# Minibinder swaps against a Cytophagales hypoxanthine phosphoribosyltransferase

A serine on a short helix stands out at this site on hypoxanthine phosphoribosyltransferase, a purine salvage enzyme from Cytophagales. The 89-residue starting binder surrounds it with aromatic rings and hydrogen-bonding groups. All structures and binding effects described here are computed, not measured.

Target sequence: MESSTRLLIQDKYFVPYLSEQQMRQRVQELGKQIATDYADKKPLLLCILNGSFIFAADLVRSMDTVCQVSFLKYSSYIKDKSSNQAKDLLGIQGLNENLKDRHLIVVEDIVDTGTTMDKLLKELDSHKPASIEIATCLFKPSALKFNISPKYVAFSIPNHFVIGYGLDYDNYGRHLSGIYICDEDE

Starting binder: QSLSAIERLAAAFQAFAREYNAKYYGDDDDDDRSKRFKKAKKKRKNRSPEERAAARRYKRLERLYYKYYDLTHPTSPFYLTPEERAALQ

Backbone model:
């Protein structure tokens, strides 16, 4: 609890912002809410690597309902490479299941600008699922560039740069048990 | 203050934030949060007077939004139930 010590990650200092206990309690509440909302729908959770791996694991373990879980990696610039393959790397791995008429929950570590999420939702919608909702650990409504309103949000936060609980700075800091905020500039 | 008024304030700020971010960061489509963070810091150092004024207005409205949102929305990390708020007195 004493936050007198800053963590140095690369060239930036970080200080505690949301504790492990706050994360655990809220994710449990969210998992129960989702389980209630999807009790008869057998949702397919599409968990976006790398950042969601901790949130997704804790969320799923808090859900007491029949569901399927898949992890996928999605990057919009992969679609621009010169490969004429009939499939995206992430889409094919995460879409081994038929998405038509399925209830999908996209699980993310953070929705901030919404750029990647907007593209992913459009691609998923083209497969004609029964529904698509977003479950995100963190949401920055002040950082949005797109009209995206996640249905399930563990925490809404100001436009600060954060790490921990799967979130990174140059791939460091994902292991931290809580959320840390950059101590320097806005 | 009524919940309807607070909800309208929140919606108005979110619409403003989308316009602001599209205008001043609309061409930054990098998926990498770290790269976007570093670019944003560099851009802040080179703001024109007009951009600086817009950023001050954005920041003031963001603070106002979170002031009302945090106290009235159970999904906020800073939300306190009436009972919890009384316990801090």
């Amino acid at each position: 609890m004493e936050s007198s010590t800053r963590l140095l990650i690369q060239d930036k200092y970080f200080v505690p912002y949301l504790s492990e206990q706050q994360m655990r309690q809220r994710v449990q509440e969210l998992g129960k809410q989702i389980a209630t909302d999807y009790a008869d729908k057998k949702p397919l959770l599409l968990c976006i690597l790398n950042g969601s791996f901790i949130f997704a694991a804790d969320l799923v373990r808090s859900m007491d309902t029949v569901c399927q879980v898949s992890f996928l990696k999605y990057s919009s610039y992969i679609k621009d490479k010169s490969s004429n393959q009939a499939k995206d790397l992430l889409g094919i791995q995460g879409l081994n299941e038929n998405l038509k008429d399925r209830h999908l929950i996209v699980v993310e570590d953070i929705v901030d600008t919404g750029t990647t999420m907007d593209k992913l939702l459009k691609e998923l919608d083209s497969h004609k699922p029964a529904s698509i909702e977003i479950a995100t650990c963190l949401f920055k409504p002040s950082a949005l560039k797109f009209n995206i309103s996640p249905k399930y949000v563990a925490f809404s936060i100001p436009n600060h740069f954060v790490i921990g609980y799967g979130l990174d700075y140059d791939n460091y800091g994902r292991h931290l048990s809580g959320i840390y905020i950059c101590d320097e500039d806005e | 203050q009524s919940l309807s008024a607070i909800e309208r304030l929140a919606a108005a700020f979110q619409a403003f934030a989308r316009e602001y971010n599209a205008k001043y960061y609309g061409d930054d489509d990098d998926d990498d949060r770290s790269k976007r963070f570093k670019k944003a810091k560099k851009k802040r150092k080179n703001r024109s007077p007009e951009e600086r004024a817009a950023a001050r207005r954005y920041k003031r409205l963001e603070r106002l939004y979170y002031k009302y949102y945090d106290l009235t929305h159970p999904t906020s990390p800073f939300y306190l139930t009436p009972e919890e708020r009384a316990a801090l007195q």

That serine is the target's Ser142, met by binder helices 1 and 3. Helix 2 lies across the target's Phe161 to Asp170 loop. Each mutant is compared with the parent sequence, meaning the best design so far.

## K41L + E51D

K41L + E51D leaves predicted binding about the same. Leucine in helix 2 removes a positive charge beside the target's Lys12 but only grazes that residue, so relieving the repulsion appears insufficient. Binder position 51 has no steady contact either way.

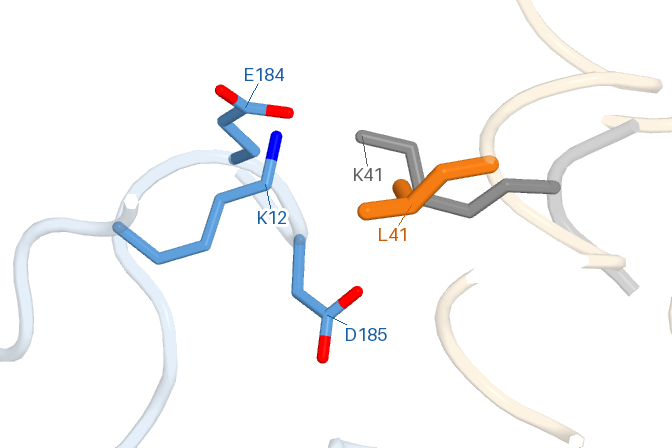
K41L near target Lys12 and Glu184, with the old side chain gray, the new one orange and target residues blue. Each close-up shows one of several predicted models, with close polar atoms joined by dashes; the text follows the consensus of the predictions, so the two can differ.

## D29N

The D29N mutant is an equivalent predicted binder. The loop aspartate skims the target's Thr115, while asparagine brushes its Ser76, Tyr77 and Lys145. Charge seems to matter little at so loose a contact.

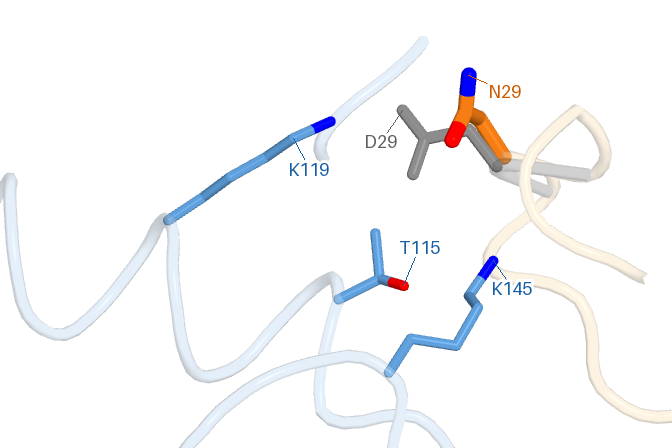
D29N with target Thr115, Lys119 and Lys145.

## Y25F + R44V

With Y25F + R44V, the prediction hardly moves. Binder residue 25 hydrogen-bonds to target Lys145 through its backbone, which needs no ring hydroxyl. Valine gives up only a glancing contact with target Glu186.

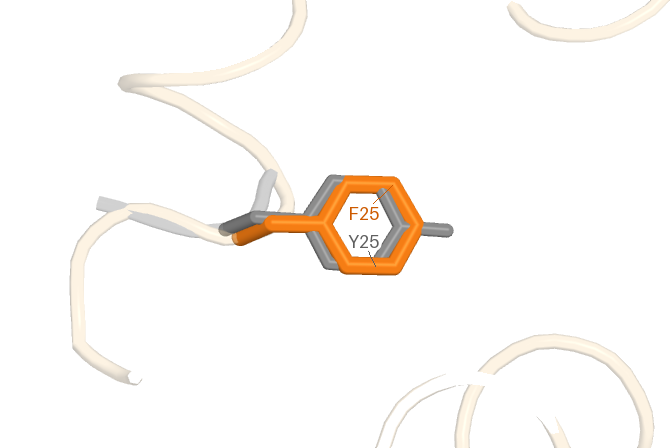
Y25F, with no target residue close enough to draw.

## D29R + R33K + R36Q

D29R + R33K + R36Q is a far poorer predicted binder, with no reliable placement on the target. In the parent sequence, Arg33 rests against target Phe161 and Leu167 and hydrogen-bonds to the backbone of Val162 and Asp168. Binder Arg36 forms a salt bridge with target Asp112. Lysine lacks arginine's broad array of donors and glutamine lacks its charge, so both are plausible causes, though the added loop arginine may contribute.

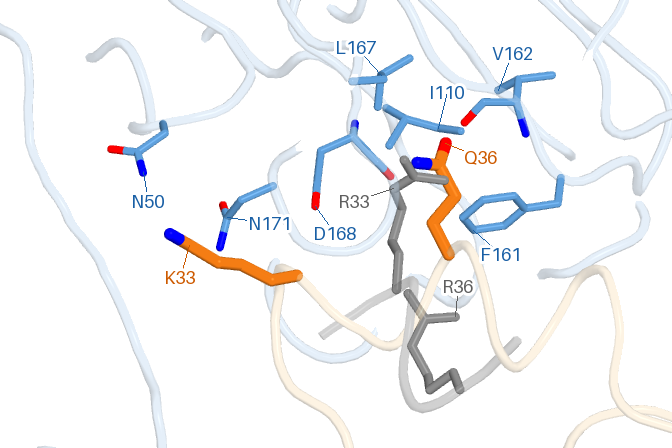
R36Q and R33K laid onto the earlier pose, near target Phe161, Val162, Leu167 and Asp168.

## R44K

R44K makes a comparable predicted binder, and the starting design remains the parent sequence. Lysine keeps the charge in helix 2 and loses only a faint touch on target Glu186.

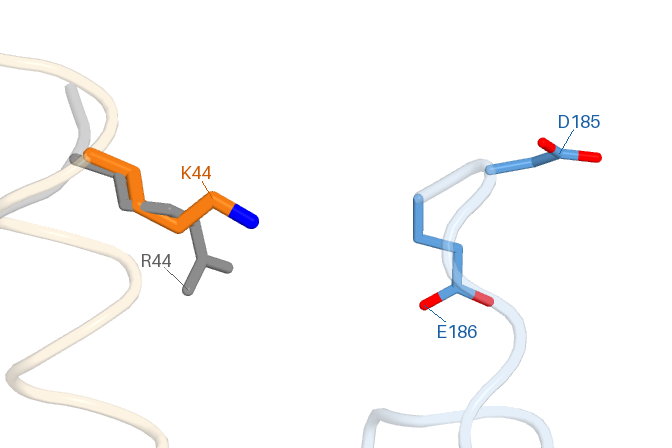
R44K beside target Asp185 and Glu186.

## R18K + Y58F + Y65S

Combining R18K + Y58F + Y65S gives a poorer predicted binder. Binder Arg18 lies along target Leu144 to Asn147, whereas lysine reaches only Lys145. In helix 3, Phe58 lacks the hydroxyl that bonded to the backbone of target Ser142, and Ser65 loses the ring contact with target Pro141. Any of these losses could be responsible.

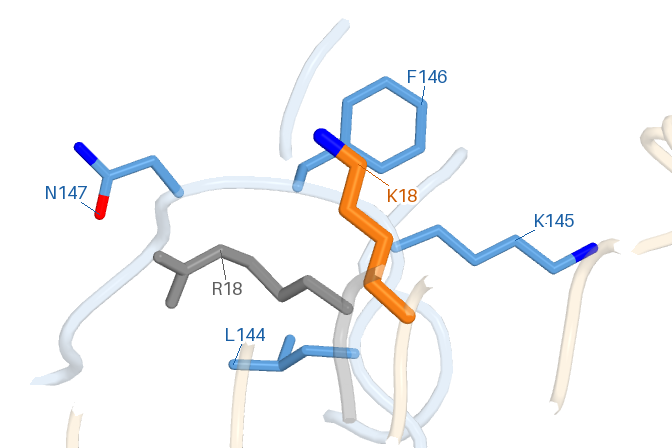
R18K with target Leu144, Lys145, Phe146 and Asn147.

## Y66H

Y66H is neither a better nor a poorer predicted binder. Histidine stays against target Ile157 and Pro158, trading the Pro141 contact and a bond to the Ile157 backbone for hydrogen bonds with Ser156. Elsewhere, helix 3 gains contacts as helix 1 loses some, and these may cancel.

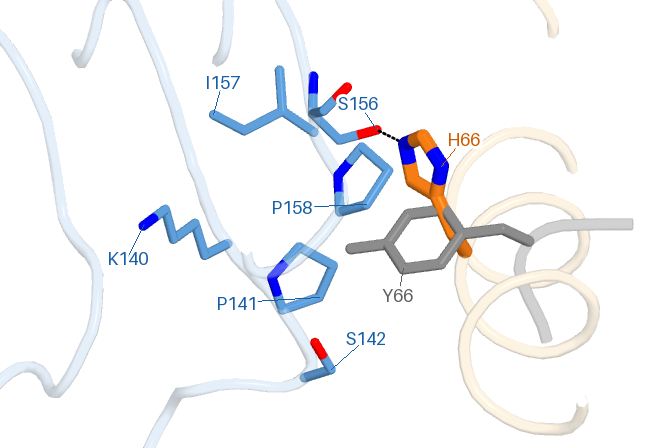
Y66H among target Pro141, Ser156, Ile157 and Pro158.

## Q14Y + K38R + E62R

The mutant Q14Y + K38R + E62R is a much poorer predicted binder and finds no dependable pose. Binder Glu62 had hydrogen-bonded to target Ser142 and the Asn159 backbone, an acceptor role that arginine is ill-suited to fill. The other swaps may also disturb binder Gln14's contact with target Pro141 and binder Lys38's salt bridge to target Asp170.

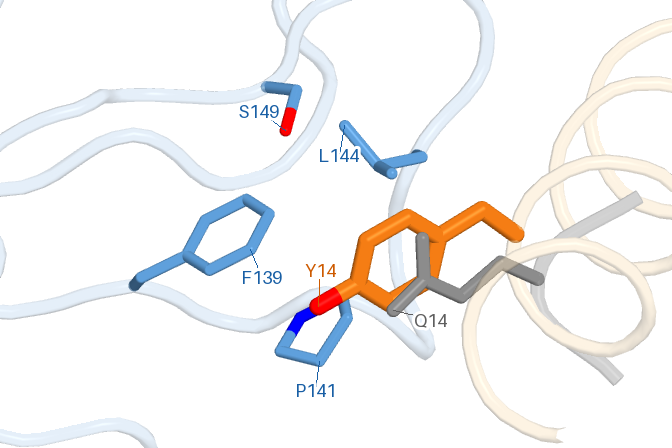
Q14Y near target Phe139, Pro141 and Leu144.

## R33I + Y58S + E62N

Predicted binding falls sharply with R33I + Y58S + E62N, leaving the complex uncertain. Each original side chain hydrogen-bonds to the target's backbone. Isoleucine's cannot, and serine and asparagine are probably too short to reach the same partners.

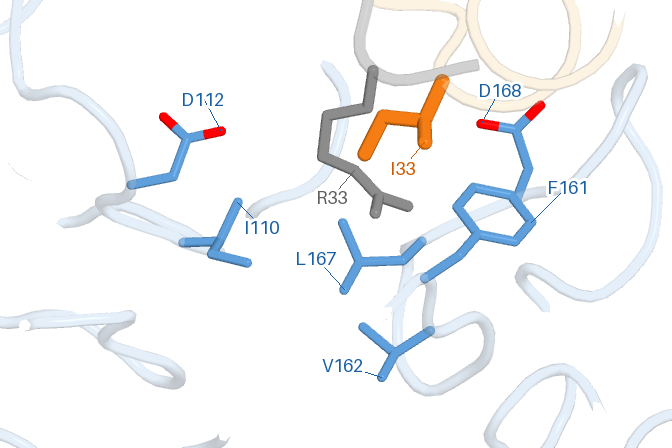
R33I with target Phe161, Val162, Leu167 and Asp168.

## Y66F + L71K

Y66F + L71K is a better predicted binder and becomes the parent sequence. Phenylalanine loses the hydrogen bond to target Ile157 but nestles among Pro141, Ser156, Ile157 and Pro158. This largely nonpolar patch may suit a ring with no hydroxyl to bury. Binder position 71 makes no steady contact, although an indirect effect cannot be excluded.

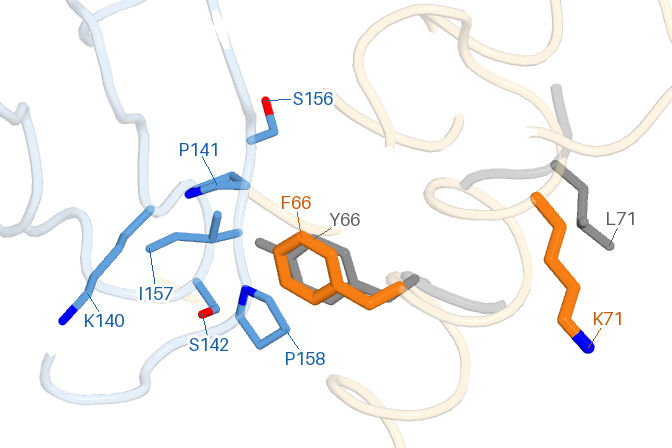
Y66F and L71K, with target Pro141, Ser156, Ile157 and Pro158.

## R33D + F37K + F66W

R33D + F37K + F66W yields a far poorer predicted binder with no trustworthy pose. Aspartate cannot donate binder Arg33's hydrogen bonds. Lysine replaces a ring lying against target Phe161 and Cys182, and brings positive charge near target Lys12. Tryptophan may crowd the patch between the target's prolines. These effects cannot be separated.

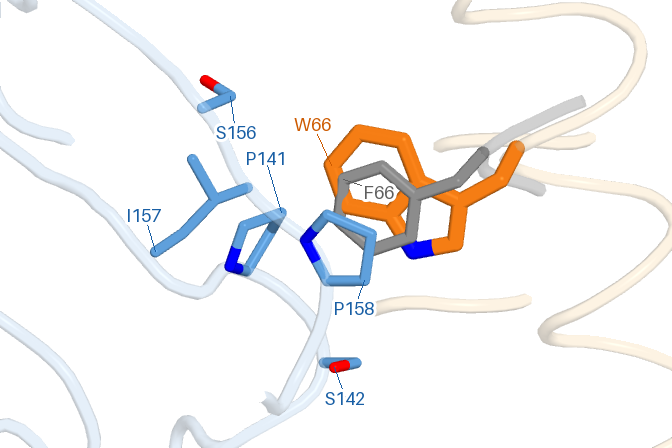
F66W beside target Pro141, Ile157 and Pro158.

## A17I + Y65F + F66Y

A17I + Y65F + F66Y comes out as a poorer predicted binder. Binder Ile17 keeps contact with target Ser142, Phe65 gains it, and Tyr66 regains its bond to the target's Ile157 backbone. Meanwhile, binder Gln14, Tyr58 and Pro77 lose some packing. The result fits a preference for phenylalanine at position 66 without proving it.

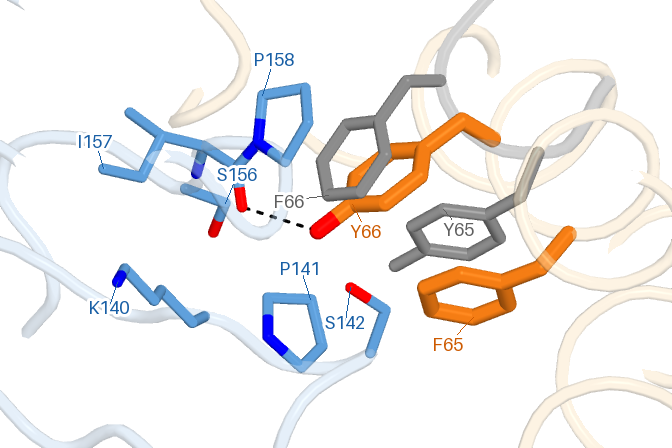
F66Y and Y65F near target Pro141, Ser142 and Ile157.

## Q14K + K41M + F78V

Q14K + K41M + F78V produces a better predicted binder, and all three swaps carry forward. Binder Lys14 leaves target Phe139, Pro141 and Leu144. Methionine removes both the like charge near target Lys12 and a salt bridge to Glu184, while valine just brushes target Ser156.

These contacts do not readily explain the gain. It may come from the loop after helix 3, where binder Ser76 now hydrogen-bonds to target Ser156 and binder Pro77 meets target Arg26.

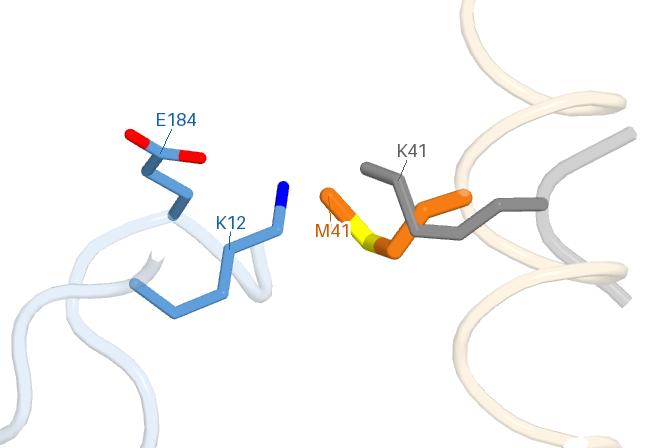
K41M with target Lys12 and Glu184.

## Y25L + E62M + P77E

The swaps Y25L + E62M + P77E make a much poorer predicted binder. Methionine still touches target Pro158 but loses the hydrogen bonds to Ser142 and Asn159. Binder Glu77 keeps its backbone bond to target Ser156, yet sits near the like-charged target Glu29. Both changes are plausibly costly, whereas binder position 25 has no steady contact before or after.

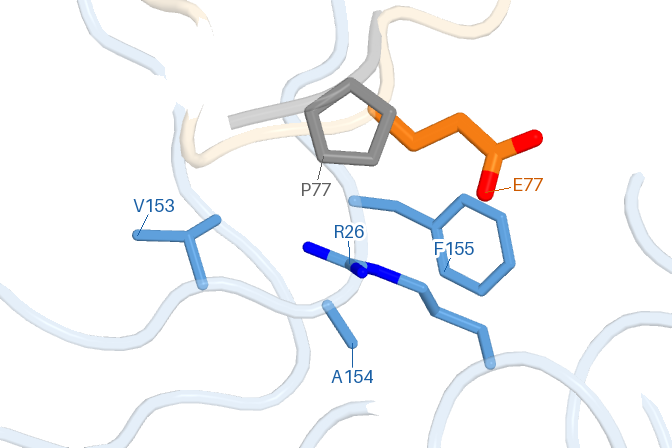
P77E near target Arg26, Ala154 and Phe155.

## E50A + E62M + Y79A

E50A + E62M + Y79A is a far poorer predicted binder, and its pose shifts. Binder Met62 again lacks glutamate's hydrogen bonds. In the parent sequence, Tyr79 lies against target Tyr17, Leu18 and Phe155 and hydrogen-bonds with Tyr17 and Ser156. Alanine keeps none of this, probably loosening the loop. Binder position 50 stays off the interface.

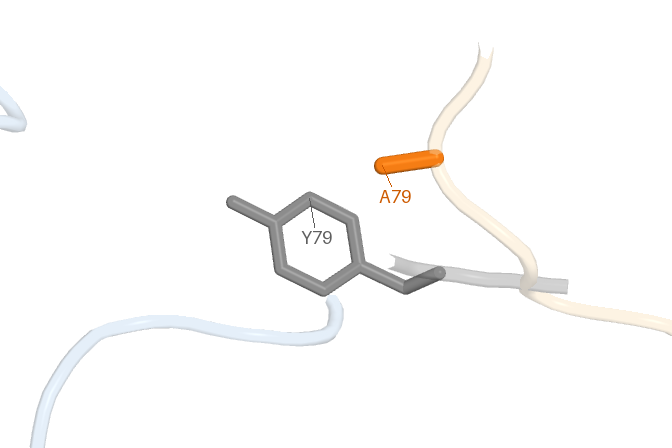
Y79A, with the old binder laid onto the new pose and no target residue near enough to draw.

## F13A + M41R + V78P

With F13A + M41R + V78P, the design becomes a much poorer predicted binder. Alanine loses the ring contact with target Ser142, and arginine returns positive charge beside target Lys12. Proline may strain the loop, since neighboring binder Pro77 loses its contact with target Arg26 and its backbone bond to Ser156.

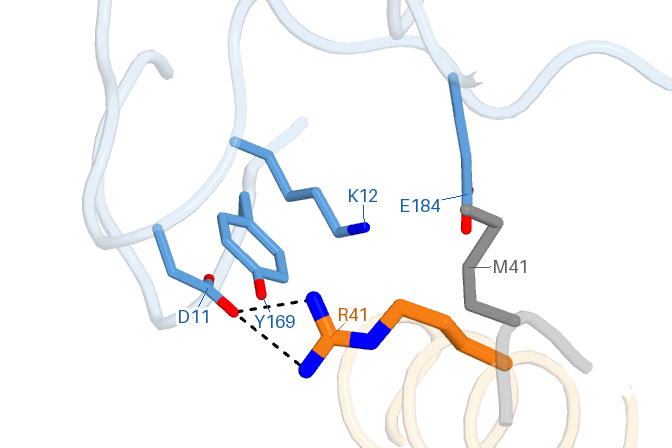
M41R with target Lys12, Tyr169 and Glu184.

## Y79L

Y79L alone gives a better predicted binder and is kept. Leucine gives up tyrosine's side-chain hydrogen bond but retains the backbone bonds and the packing against target Tyr17, Leu18 and Phe155. It also reaches target Ile157, suggesting that a branched aliphatic group fits this hydrophobic patch more snugly.

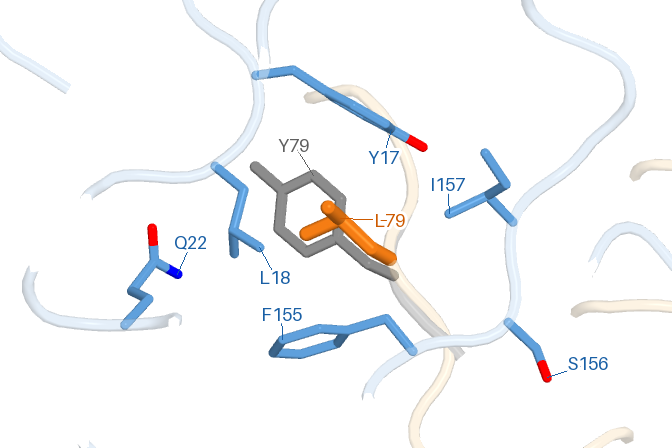
Y79L among target Tyr17, Leu18, Phe155 and Ile157.

## E62M + P77E + L79A

E62M + P77E + L79A is a far poorer predicted binder. The loop keeps its backbone bonds, and binder Glu77 even adds one to target Ala154. However, alanine no longer reaches target Ile157, and methionine drops the bonds to target Ser142 and Asn159. Those losses are the likeliest explanation.

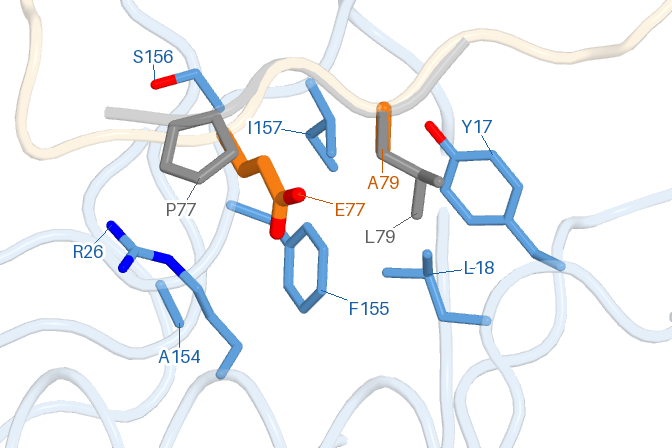
L79A and P77E with target Tyr17, Arg26, Phe155 and Ile157.

## What this target wants from a binder

The best design carries Q14K + K41M + Y66F + L71K + F78V + Y79L. It is a far better predicted binder than the start, with a confidently modelled interface.

Final binder: QSLSAIERLAAAFKAFAREYNAKYYGDDDDDDRSKRFKKAMKKRKNRSPEERAAARRYKRLERLYFKYYDKTHPTSPVLLTPEERAALQ

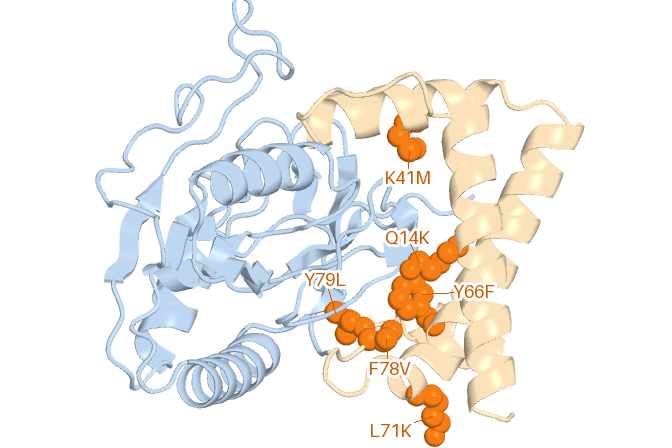
The final complex, with the target pale blue, the binder pale orange and side chains that differ from the start as orange spheres.

Around the target's Ser142, the predictions favor glutamate as a hydrogen-bond acceptor at binder position 62, supported by Asn21 and the rings of Phe13, Tyr58 and Tyr65. In helix 2, they favor keeping Arg33 for bonds to the target backbone, Phe37 for packing, and Arg36 and Lys38 opposite target Asp112 and Asp170. Every mutant replacing binder Arg33 or Glu62 is a far poorer predicted binder, though each also carries other swaps.

Near the target's Phe155 to Pro158, the predictions favor nonpolar binder side chains: Phe66, Pro77 and Leu79, with the loop backbone bonded to target Ser156. Only leucine's benefit is shown in isolation.

They argue against stripping the polar anchors or shrinking binder positions 13 and 79 to alanine. More tentatively, they disfavor positive charge at binder position 41, negative charge at 77 and proline at 78.